Researcher: Which surface does the binder cover on this target, the polymerase beta nucleotidyltransferase domain-containing protein from a Parcubacteria group bacterium?

Modeller: Mostly helix, with a short loop beside it. The surface mixes several positively charged arginines with a greasy patch and one acidic residue. The binder is a nanobody, a single antibody domain that reaches its target through three loops, CDR1 to CDR3, helped here by some framework residues. Both the structures and the verdicts on binding come from computed models of the two proteins together, not from experiments.

Researcher: These are the starting sequences, each numbered sequentially along its chain.

Target: MKNDFQKLLDKFRRLSLPVRQYAIYGSGPLAARGIREAKDLDVIVTDNLYQKLKEEYPRDSKKERIKIGEIEIYPSWAWEPKINGLEGVIKRAEVINGLRFIRLDDLLECKRKMGRPKDFEDIRLIRDYLQNQNLGKLRKISY
Starting binder: EVQLVESGGGLVQAGGSLRLSCVASGIITDDDILAWYRQPPGNERDWVATIYGDRLYYADSVKGRFTVSRDNAKNTLYLQMNSLEPEDTATYYCWDVDRNIWGQGTLVTVSS

The two are predicted to dock like this:
């Protein structure tokens, strides 16, 4: 049985967005790694792709985003953190199970700038995850 | 490297009060993001409160009972805990968010 996040990712795959023009951010990268669950999917896209999507989904288009169910799609001018420029963040994206996610180091910077209590808790969870991954790598290397 | 040391924990009756302190070995300013967490016995660490400049944030379970504050001249973060309940029993930690530094914790036990 698929969990709610996997169902949301399947719905996102059906949009068939061009590779290298999007990155999943927000809580998605945490959920993809099992760090915590995500109830929605936040996606940043290039401004060119955003314009095409507004034409394909005019009824789903809001003032500052496109919302298709729980999937929220943002262009550069509505993406609040604006760290390192949106196109750079998209180019650096990591591939997890065939989908592109913002890198964790870029995500940490985003959450620091957003500065809500839940963002600081997410920073804690991400750092704990990365520390556990480093400890696992050190133990394997010691052979 | 900056170190954080918590103190002020102990045994207290339900309904009582305690004040926890977290002393930093380095200078803290209004730009620092400082937080209190707690770990109940046999459970994971839970967020309690955060202070960042003039902004104060609290977990729902402690709102109205706990107050976070700091004294930059003393490099100290405080947690005033009032109306304590047995569910508040935990080891309390302070965390410097940007430096990613934790204290060693101070135990608070609330008896019924």
């Amino acid at each position: 049985m698929k969990n709610d996040f996997q169902k949301l990712l399947d719905k996102f795959r059906r949009l068939s967005l061009p590779v290298r023009q999007y990155a999943i951010y927000g809580s998605g990268p945490l959920a993809a790694r099992g760090i915590r669950e995500a109830k929605d999917l936040d996606v940043i896209v290039t401004d060119n792709l955003y314009q095409k999507l507004k034409e394909e989904y005019p009824r789903d288009s809001k003032k500052e985003r496109i919302k298709i169910g729980e999937i929220e799609i943002y262009p550069s001018w509505a993406w609040e953190p604006k760290i390192n420029g949106l196109e750079g963040v998209i180019k650096r994206a990591e591939v997890i199970n065939g989908l592109r996610f913002i890198r964790l180091d870029d995500l940490l910077e985003c959450k620091r700038k957003m500065g809500r209590p839940k963002d600081f808790e997410d920073i804690r969870l991400i750092r704990d995850y990365l520390q556990n991954q480093n400890l696992g790598k050190l133990r394997k290397i010691s052979y | 490297e900056v170190q954080l040391v918590e103190s002020g924990g102990g045994l207290v009756q339900a309904g009582g009060s305690l004040r926890l302190s977290c002393v930093a070995s380095g200078i803290i300013t209004d730009d620092d993001i400082l937080a209190w967490y707690r770990q109940p016995p046999g459970n994971e660490r839970d967020w309690v409160a955060t202070i960042y400049g003039d902004r104060l944030y609290y977990a729902d379970s402690v709102k109205g009972r706990f107050t976070v504050s700091r004294d930059n001249a003393k490099n100290t973060l405080y947690l005033q805990m009032n109306s304590l309940e047995p569910e508040d029993t935990a080891t309390y930690y302070c965390w410097d968010v940007d430096r990613n530094i934790w204290g060693q914790g101070t135990l608070v036990t609330v008896s019924s």

Modeller: On the target, the modelled site runs from R112 to R127. In the binder, I33 in CDR1 packs on R112 and F120, while Y52 in CDR2 hydrogen-bonds to R112. In CDR3, D98 forms a salt bridge with R112, and the backbone of V97 hydrogen-bonds to R127. Framework residues Y37, W47 and W102 contact E121, P117 and R124 between them. This is the first reference.

Researcher: Start in CDR3. What does N100W do, putting a large aromatic ring where there is a small polar side chain?

Modeller: It is predicted to be harmful, so the reference stays as it is. N100 packs on the target's R127. With tryptophan the model gives no placement reliable enough to read new contacts from. The likely problem is bulk, though that is an inference.

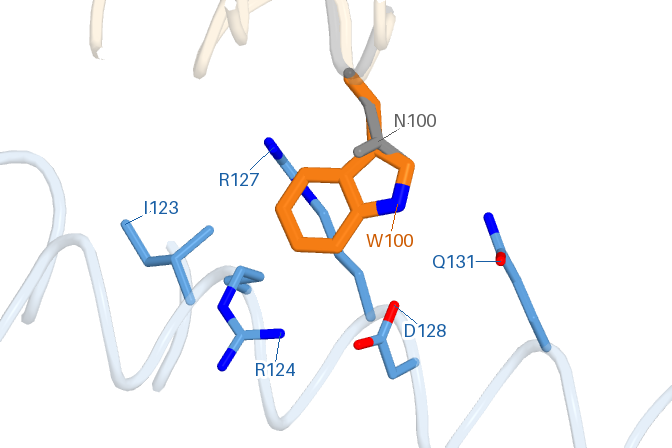
N100W beside the target's I123, R124, R127, D128 and Q131, with the old side chain in gray, the new one in orange, the target's residues in blue and the variant laid onto the earlier design's pose. Dashes in these pictures mark polar contacts in a single prediction; the discussion ignores those that don't recur across predictions.

Researcher: And R55L in CDR2, which trades a positive charge for a greasy side chain?

Modeller: The modelled interaction gets weaker, and the reference is kept. R55 only just reaches the target's G115, and the leucine variant has no dependable pose. Leucine cannot form the hydrogen bonds or charge interactions open to arginine, but so light a contact does not really explain the loss.

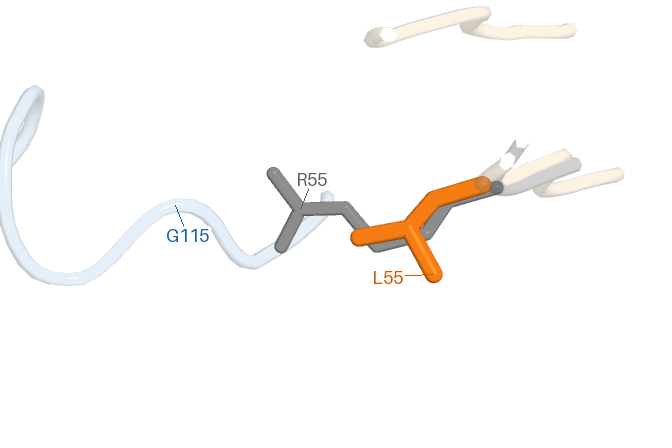
R55L in CDR2, near the target's G115.

Researcher: Next is T50F, also in CDR2. Does a small polar residue do better as an aromatic one?

Modeller: Predicted affinity increases by a large margin, so F50 enters the reference. T50 makes only a glancing contact with the target's F120, whereas F50 packs on both P117 and F120. A plausible reading is that a greasy ring suits this greasy patch far better than a short polar side chain.

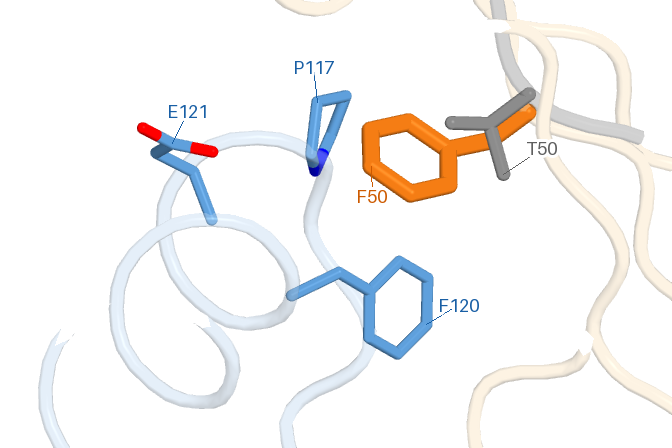
T50F in CDR2, with the target's P117, F120 and E121.

Researcher: Now three substitutions together: F50G + Y57L in CDR2 and V97Y in CDR3.

Modeller: The combination is predicted to be damaging, and the reference does not change. In the reference, F50 packs on P117 and F120, Y57 packs on P117 and hydrogen-bonds to the backbone of G115, and V97 holds R127 through its own backbone. In the variant the binder sits elsewhere on the target. G50 has no steady contact, L57 packs on S76 and W77, and Y97 meets the target's Y50, K54, K62, K63 and W77. Losing the ring at position 50 may loosen the original placement, but the three effects cannot be separated.

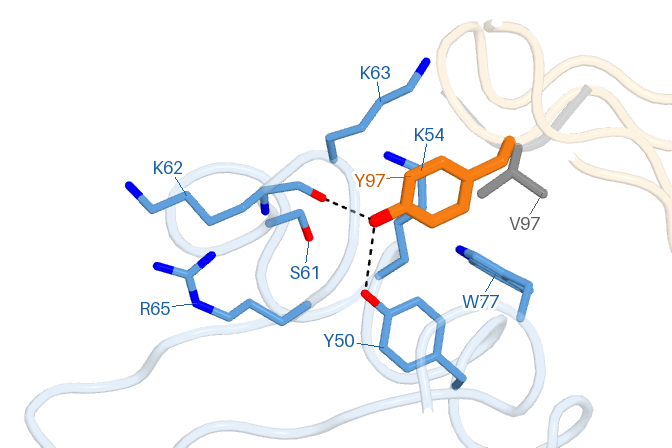
V97Y with the target's Y50, K54, S61, K62, K63, R65 and W77, the old binder laid onto the new pose.

Researcher: What about I33W + F50Y + Y57T, which changes CDR1 and two CDR2 positions?

Modeller: This design is predicted to be strongly harmful, so all three original residues stay. They surround the same patch: I33 packs on R112 and F120, F50 on P117 and F120, and Y57 on P117 while bonding to the backbone of G115. None of the replacements has a trustworthy position. Threonine is much smaller than tyrosine and has no ring, which may cost packing, but the blame cannot be divided.

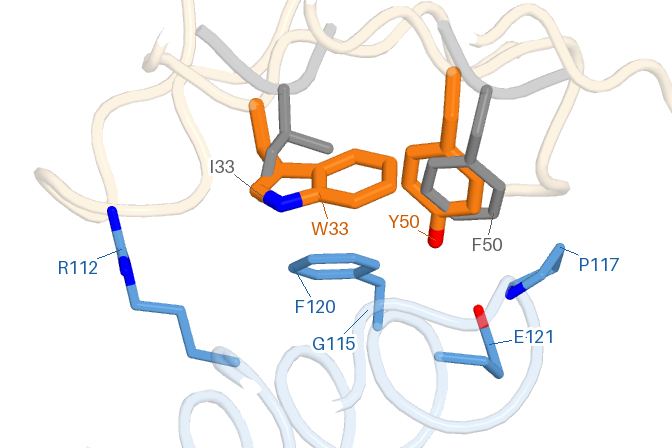
I33W and F50Y around the target's R112, G115, P117, F120 and E121.

Researcher: Then I33T + Y57L + N100D, one substitution in each CDR?

Modeller: Again the modelled interaction gets much weaker, and the reference holds. I33 and Y57 have the roles just described, and N100 packs on R127. The variant's contacts cannot be read with confidence. Leucine at 57 has no hydroxyl with which to bond to G115, one possible cost among three changes that remain entangled.

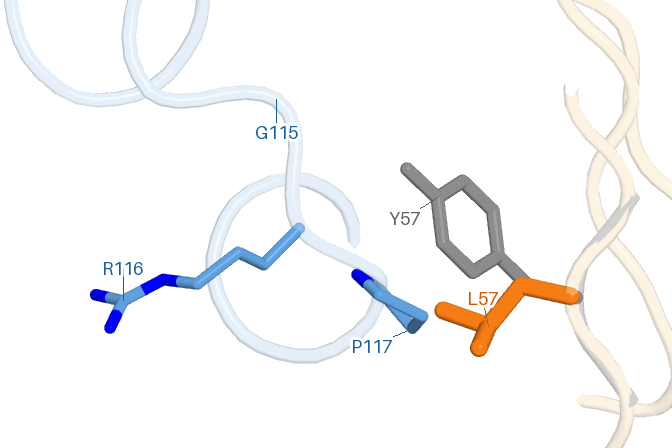
Y57L near the target's G115, R116 and P117, with the variant laid onto the earlier design's pose.

Researcher: Try V97L alone in CDR3, a slightly larger greasy side chain.

Modeller: It is predicted to be helpful, and L97 joins F50 in the reference. The backbone hydrogen bond from position 97 to R127 is kept, and the leucine side chain now packs on F120 and I123. The extra greasy reach probably accounts for the gain.

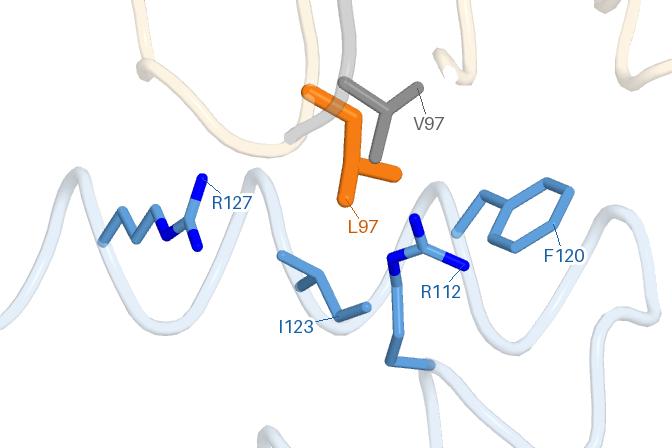
V97L with the target's R112, F120, I123 and R127.

Researcher: Does D30N in CDR1 matter? It removes a negative charge.

Modeller: It is predicted to be tolerated, with almost no change, and D30 stays in the reference. Neither aspartate nor asparagine has a steady contact with the target, which fits the flat result. W95 in CDR3 does gain packing on I123 in this model, without a clear benefit.

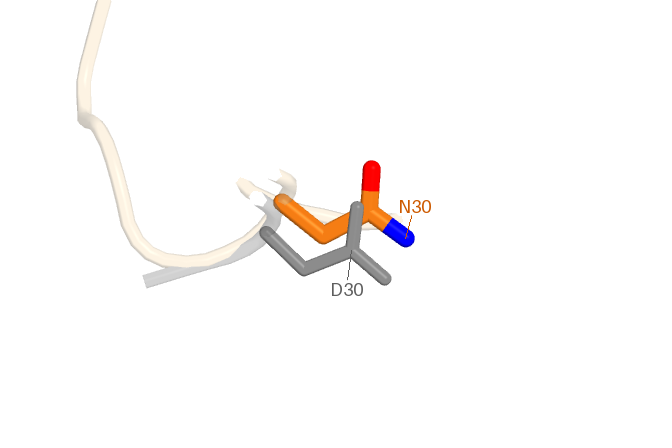
D30N in CDR1, with no target residue close enough to be drawn.

Researcher: With F50 and L97 in place, is N100W worth a second look?

Modeller: It is predicted to be harmful here too, so N100 remains. This time the pose is readable, and W100 packs on R127 just as N100 does. Elsewhere, the binder's D46 comes close to the target's E121, and two negative charges side by side should repel. That may contribute, but the contact at position 100 itself does not explain the drop.

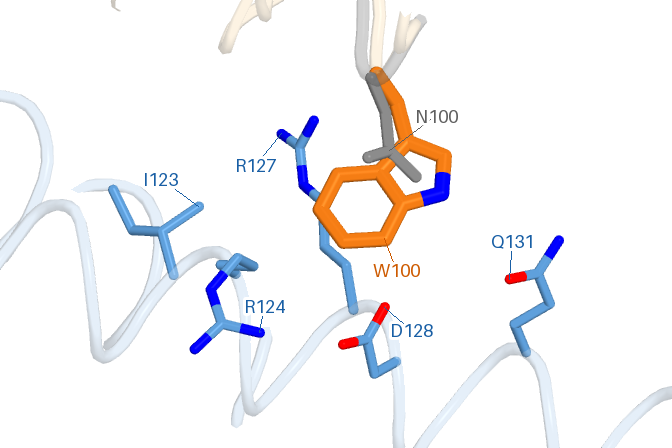
N100W on the later reference, with the target's I123, R124, R127, D128 and Q131.

Researcher: If leucine works at position 97, what about a bigger greasy residue, L97W?

Modeller: Predicted affinity decreases sharply, and L97 is retained. Leucine packs on F120 and I123 while its backbone bonds to R127. The tryptophan variant has no pose firm enough to show what replaces those contacts. Tryptophan is probably too large for this spot.

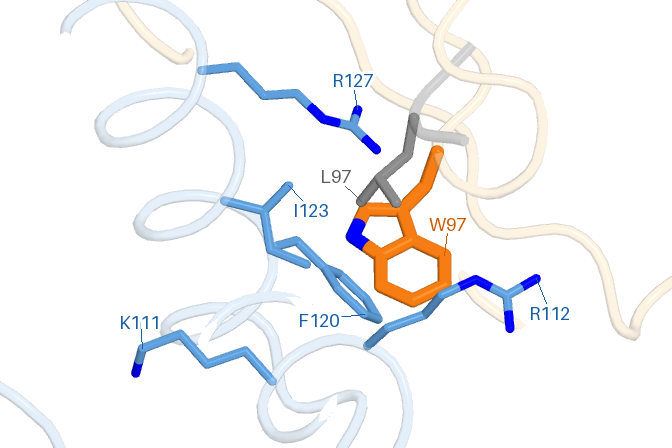
L97W with the target's K111, R112, F120, I123 and R127.

Researcher: And D54S in CDR2, another loss of negative charge?

Modeller: It is predicted to be harmless, leaving binding about level, and the reference keeps D54. Neither side chain touches the target steadily, so there is little for the substitution to disturb.

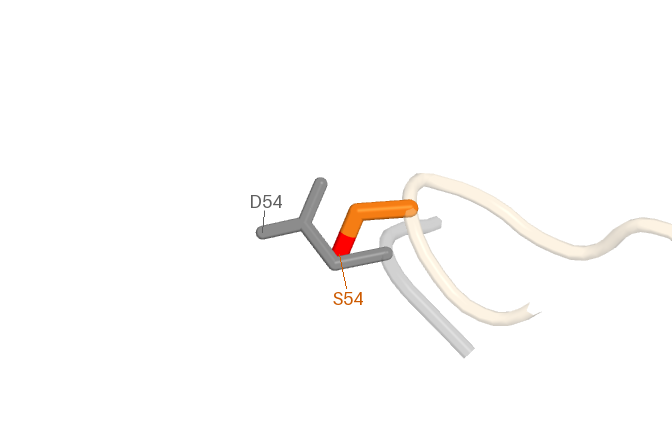
D54S in CDR2, with no target residue close enough to be drawn.

Researcher: Back to position 50: does F50W, one aromatic ring system for a larger one, keep the benefit?

Modeller: No, it is predicted to be severely damaging, and F50 stays. F50 packs on both P117 and F120, while W50 keeps only F120. The bulkier ring seems a poorer fit, so being aromatic is not enough here.

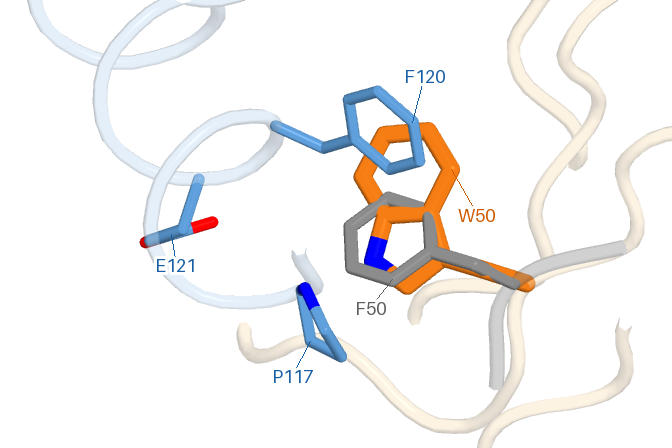
F50W with the target's P117, F120 and E121.

Researcher: Next, Y52F + R55L in CDR2 with D98N in CDR3.

Modeller: The modelled interaction gets far weaker, so none of these is carried forward. Y52 hydrogen-bonds to R112, R55 lightly touches G115, and D98 both packs on R112 and forms a salt bridge with it. The new contacts cannot be read reliably. Asparagine is neutral, so it cannot keep that salt bridge, a likely cost, though the design does not isolate it.

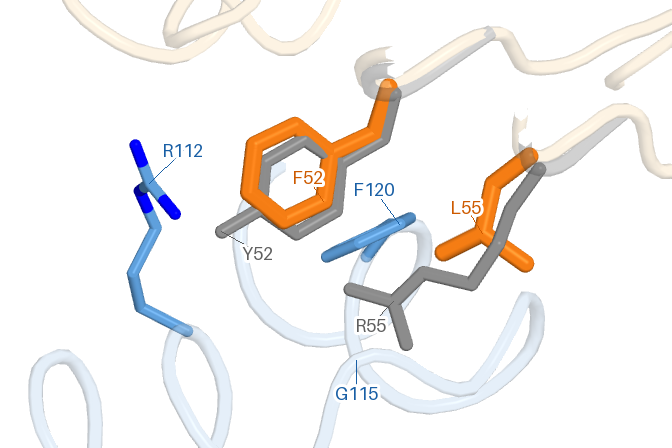
Y52F and R55L near the target's R112, G115 and F120, with the variant laid onto the earlier design's pose.

Researcher: What happens with Y57Q + L97V + D98A?

Modeller: This is predicted to be very harmful, and the reference is unchanged. It puts at risk Y57's contacts with P117 and G115, L97's packing on F120 and I123, and D98's salt bridge with R112. No confident placement shows what survives. Alanine has no charge to offer R112, but again the shares cannot be assigned.

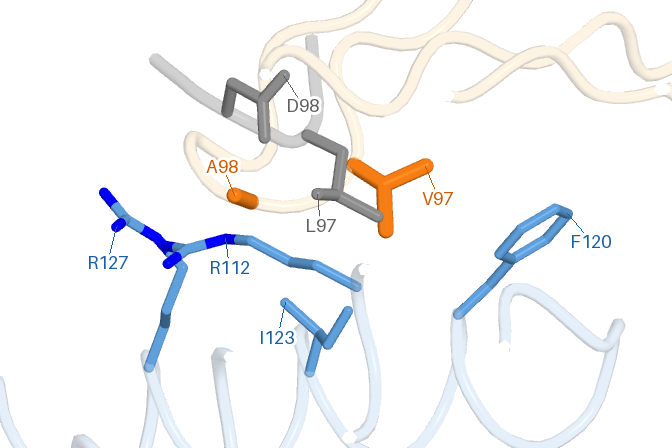
L97V and D98A with the target's R112, F120, I123 and R127.

Researcher: And D30N + Y52G + R99Y, across all three CDRs?

Modeller: Together they are predicted to be advantageous, and all three enter the reference beside F50 and L97. The contacts make this a surprise. Y52 gives up its hydrogen bond to R112, D98 keeps its salt bridge with R112 but loses its packing there, and N30, G52 and Y99 have no steady contact of their own. The visible gain is at R55, which now packs on G115 and F120 and hydrogen-bonds to the backbone of G115. Removing the bulky Y52 side chain may give R55 room, but that is a guess. D30N alone makes almost no difference on the previous reference, and the other two are not separated.

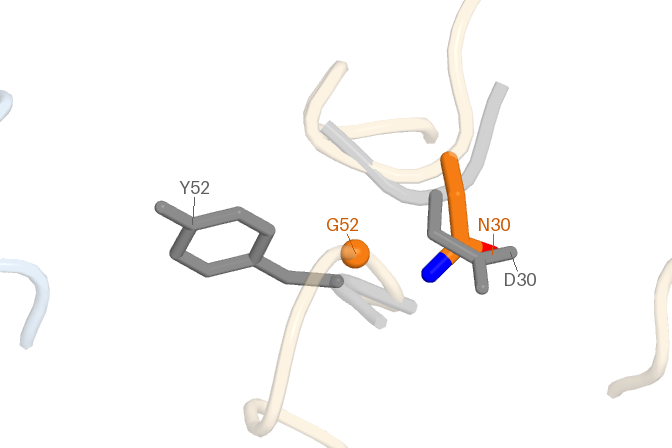
Y52G and D30N, the old binder laid onto the new pose, with no target residue close enough to be drawn.

Researcher: On this new reference, what does I33D do in CDR1?

Modeller: It is predicted to be highly damaging, so I33 stays. I33 packs on R112 and F120, and the aspartate variant has no reliable pose. A negative charge might be expected to suit R112, but it is a poor partner for the greasy F120, which is the likelier reason for the loss.

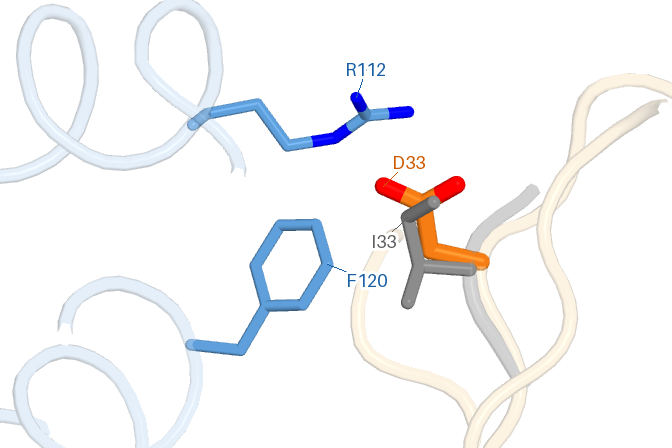
I33D near the target's R112 and F120, with the variant laid onto the earlier design's pose.

Researcher: Which design stands as the best overall?

Modeller: The one carrying T50F, V97L and D30N + Y52G + R99Y. It is predicted to bind far better than the starting design, with moderate confidence in its modelled interface.

Best binder: EVQLVESGGGLVQAGGSLRLSCVASGIITNDDILAWYRQPPGNERDWVAFIGGDRLYYADSVKGRFTVSRDNAKNTLYLQMNSLEPEDTATYYCWDLDYNIWGQGTLVTVSS

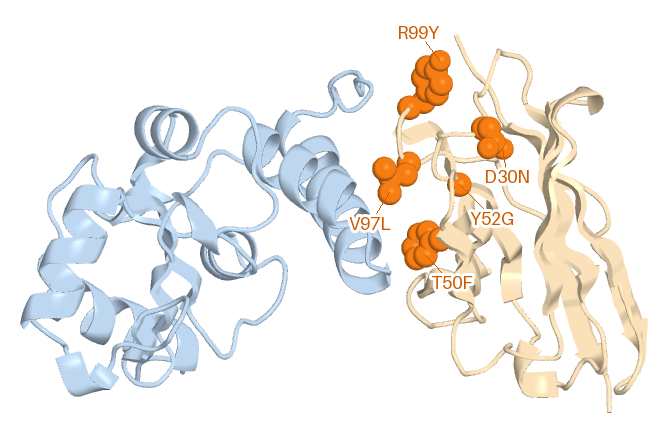
The whole complex, target in pale blue and binder in pale orange, with the side chains that differ from the start as orange spheres.

Researcher: So what does this target want from a binder?

Modeller: The predictions favor a greasy core around P117, F120 and I123, ringed by polar and charged contacts. Position 50 wants phenylalanine: threonine is much weaker, tryptophan alone is far worse, and tyrosine and glycine appear only in losing combinations. Position 97 wants a mid-sized greasy side chain, with leucine better than valine and tryptophan too much. Isoleucine is the safest choice at 33. Aspartate alone fails badly there, while tryptophan and threonine are tried only alongside other changes.

For the polar contacts, keep R55, since leucine alone weakens the prediction and the best design uses the arginine against G115 and F120. Keep N100 too, because tryptophan hurts on two different references. Y57 and D98 look valuable for their contacts with G115 and P117 and with R112, but every replacement there comes in a group, so the evidence is suggestive only. Positions 30 and 54 tolerate loss of charge. The benefit of G52 and Y99 is known only as part of a set. Y37, W47 and W102 also contact the target and are never varied, so leaving them alone is the cautious choice. Above all, avoid oversized rings at 50, 97 and 100, and avoid a charge at 33.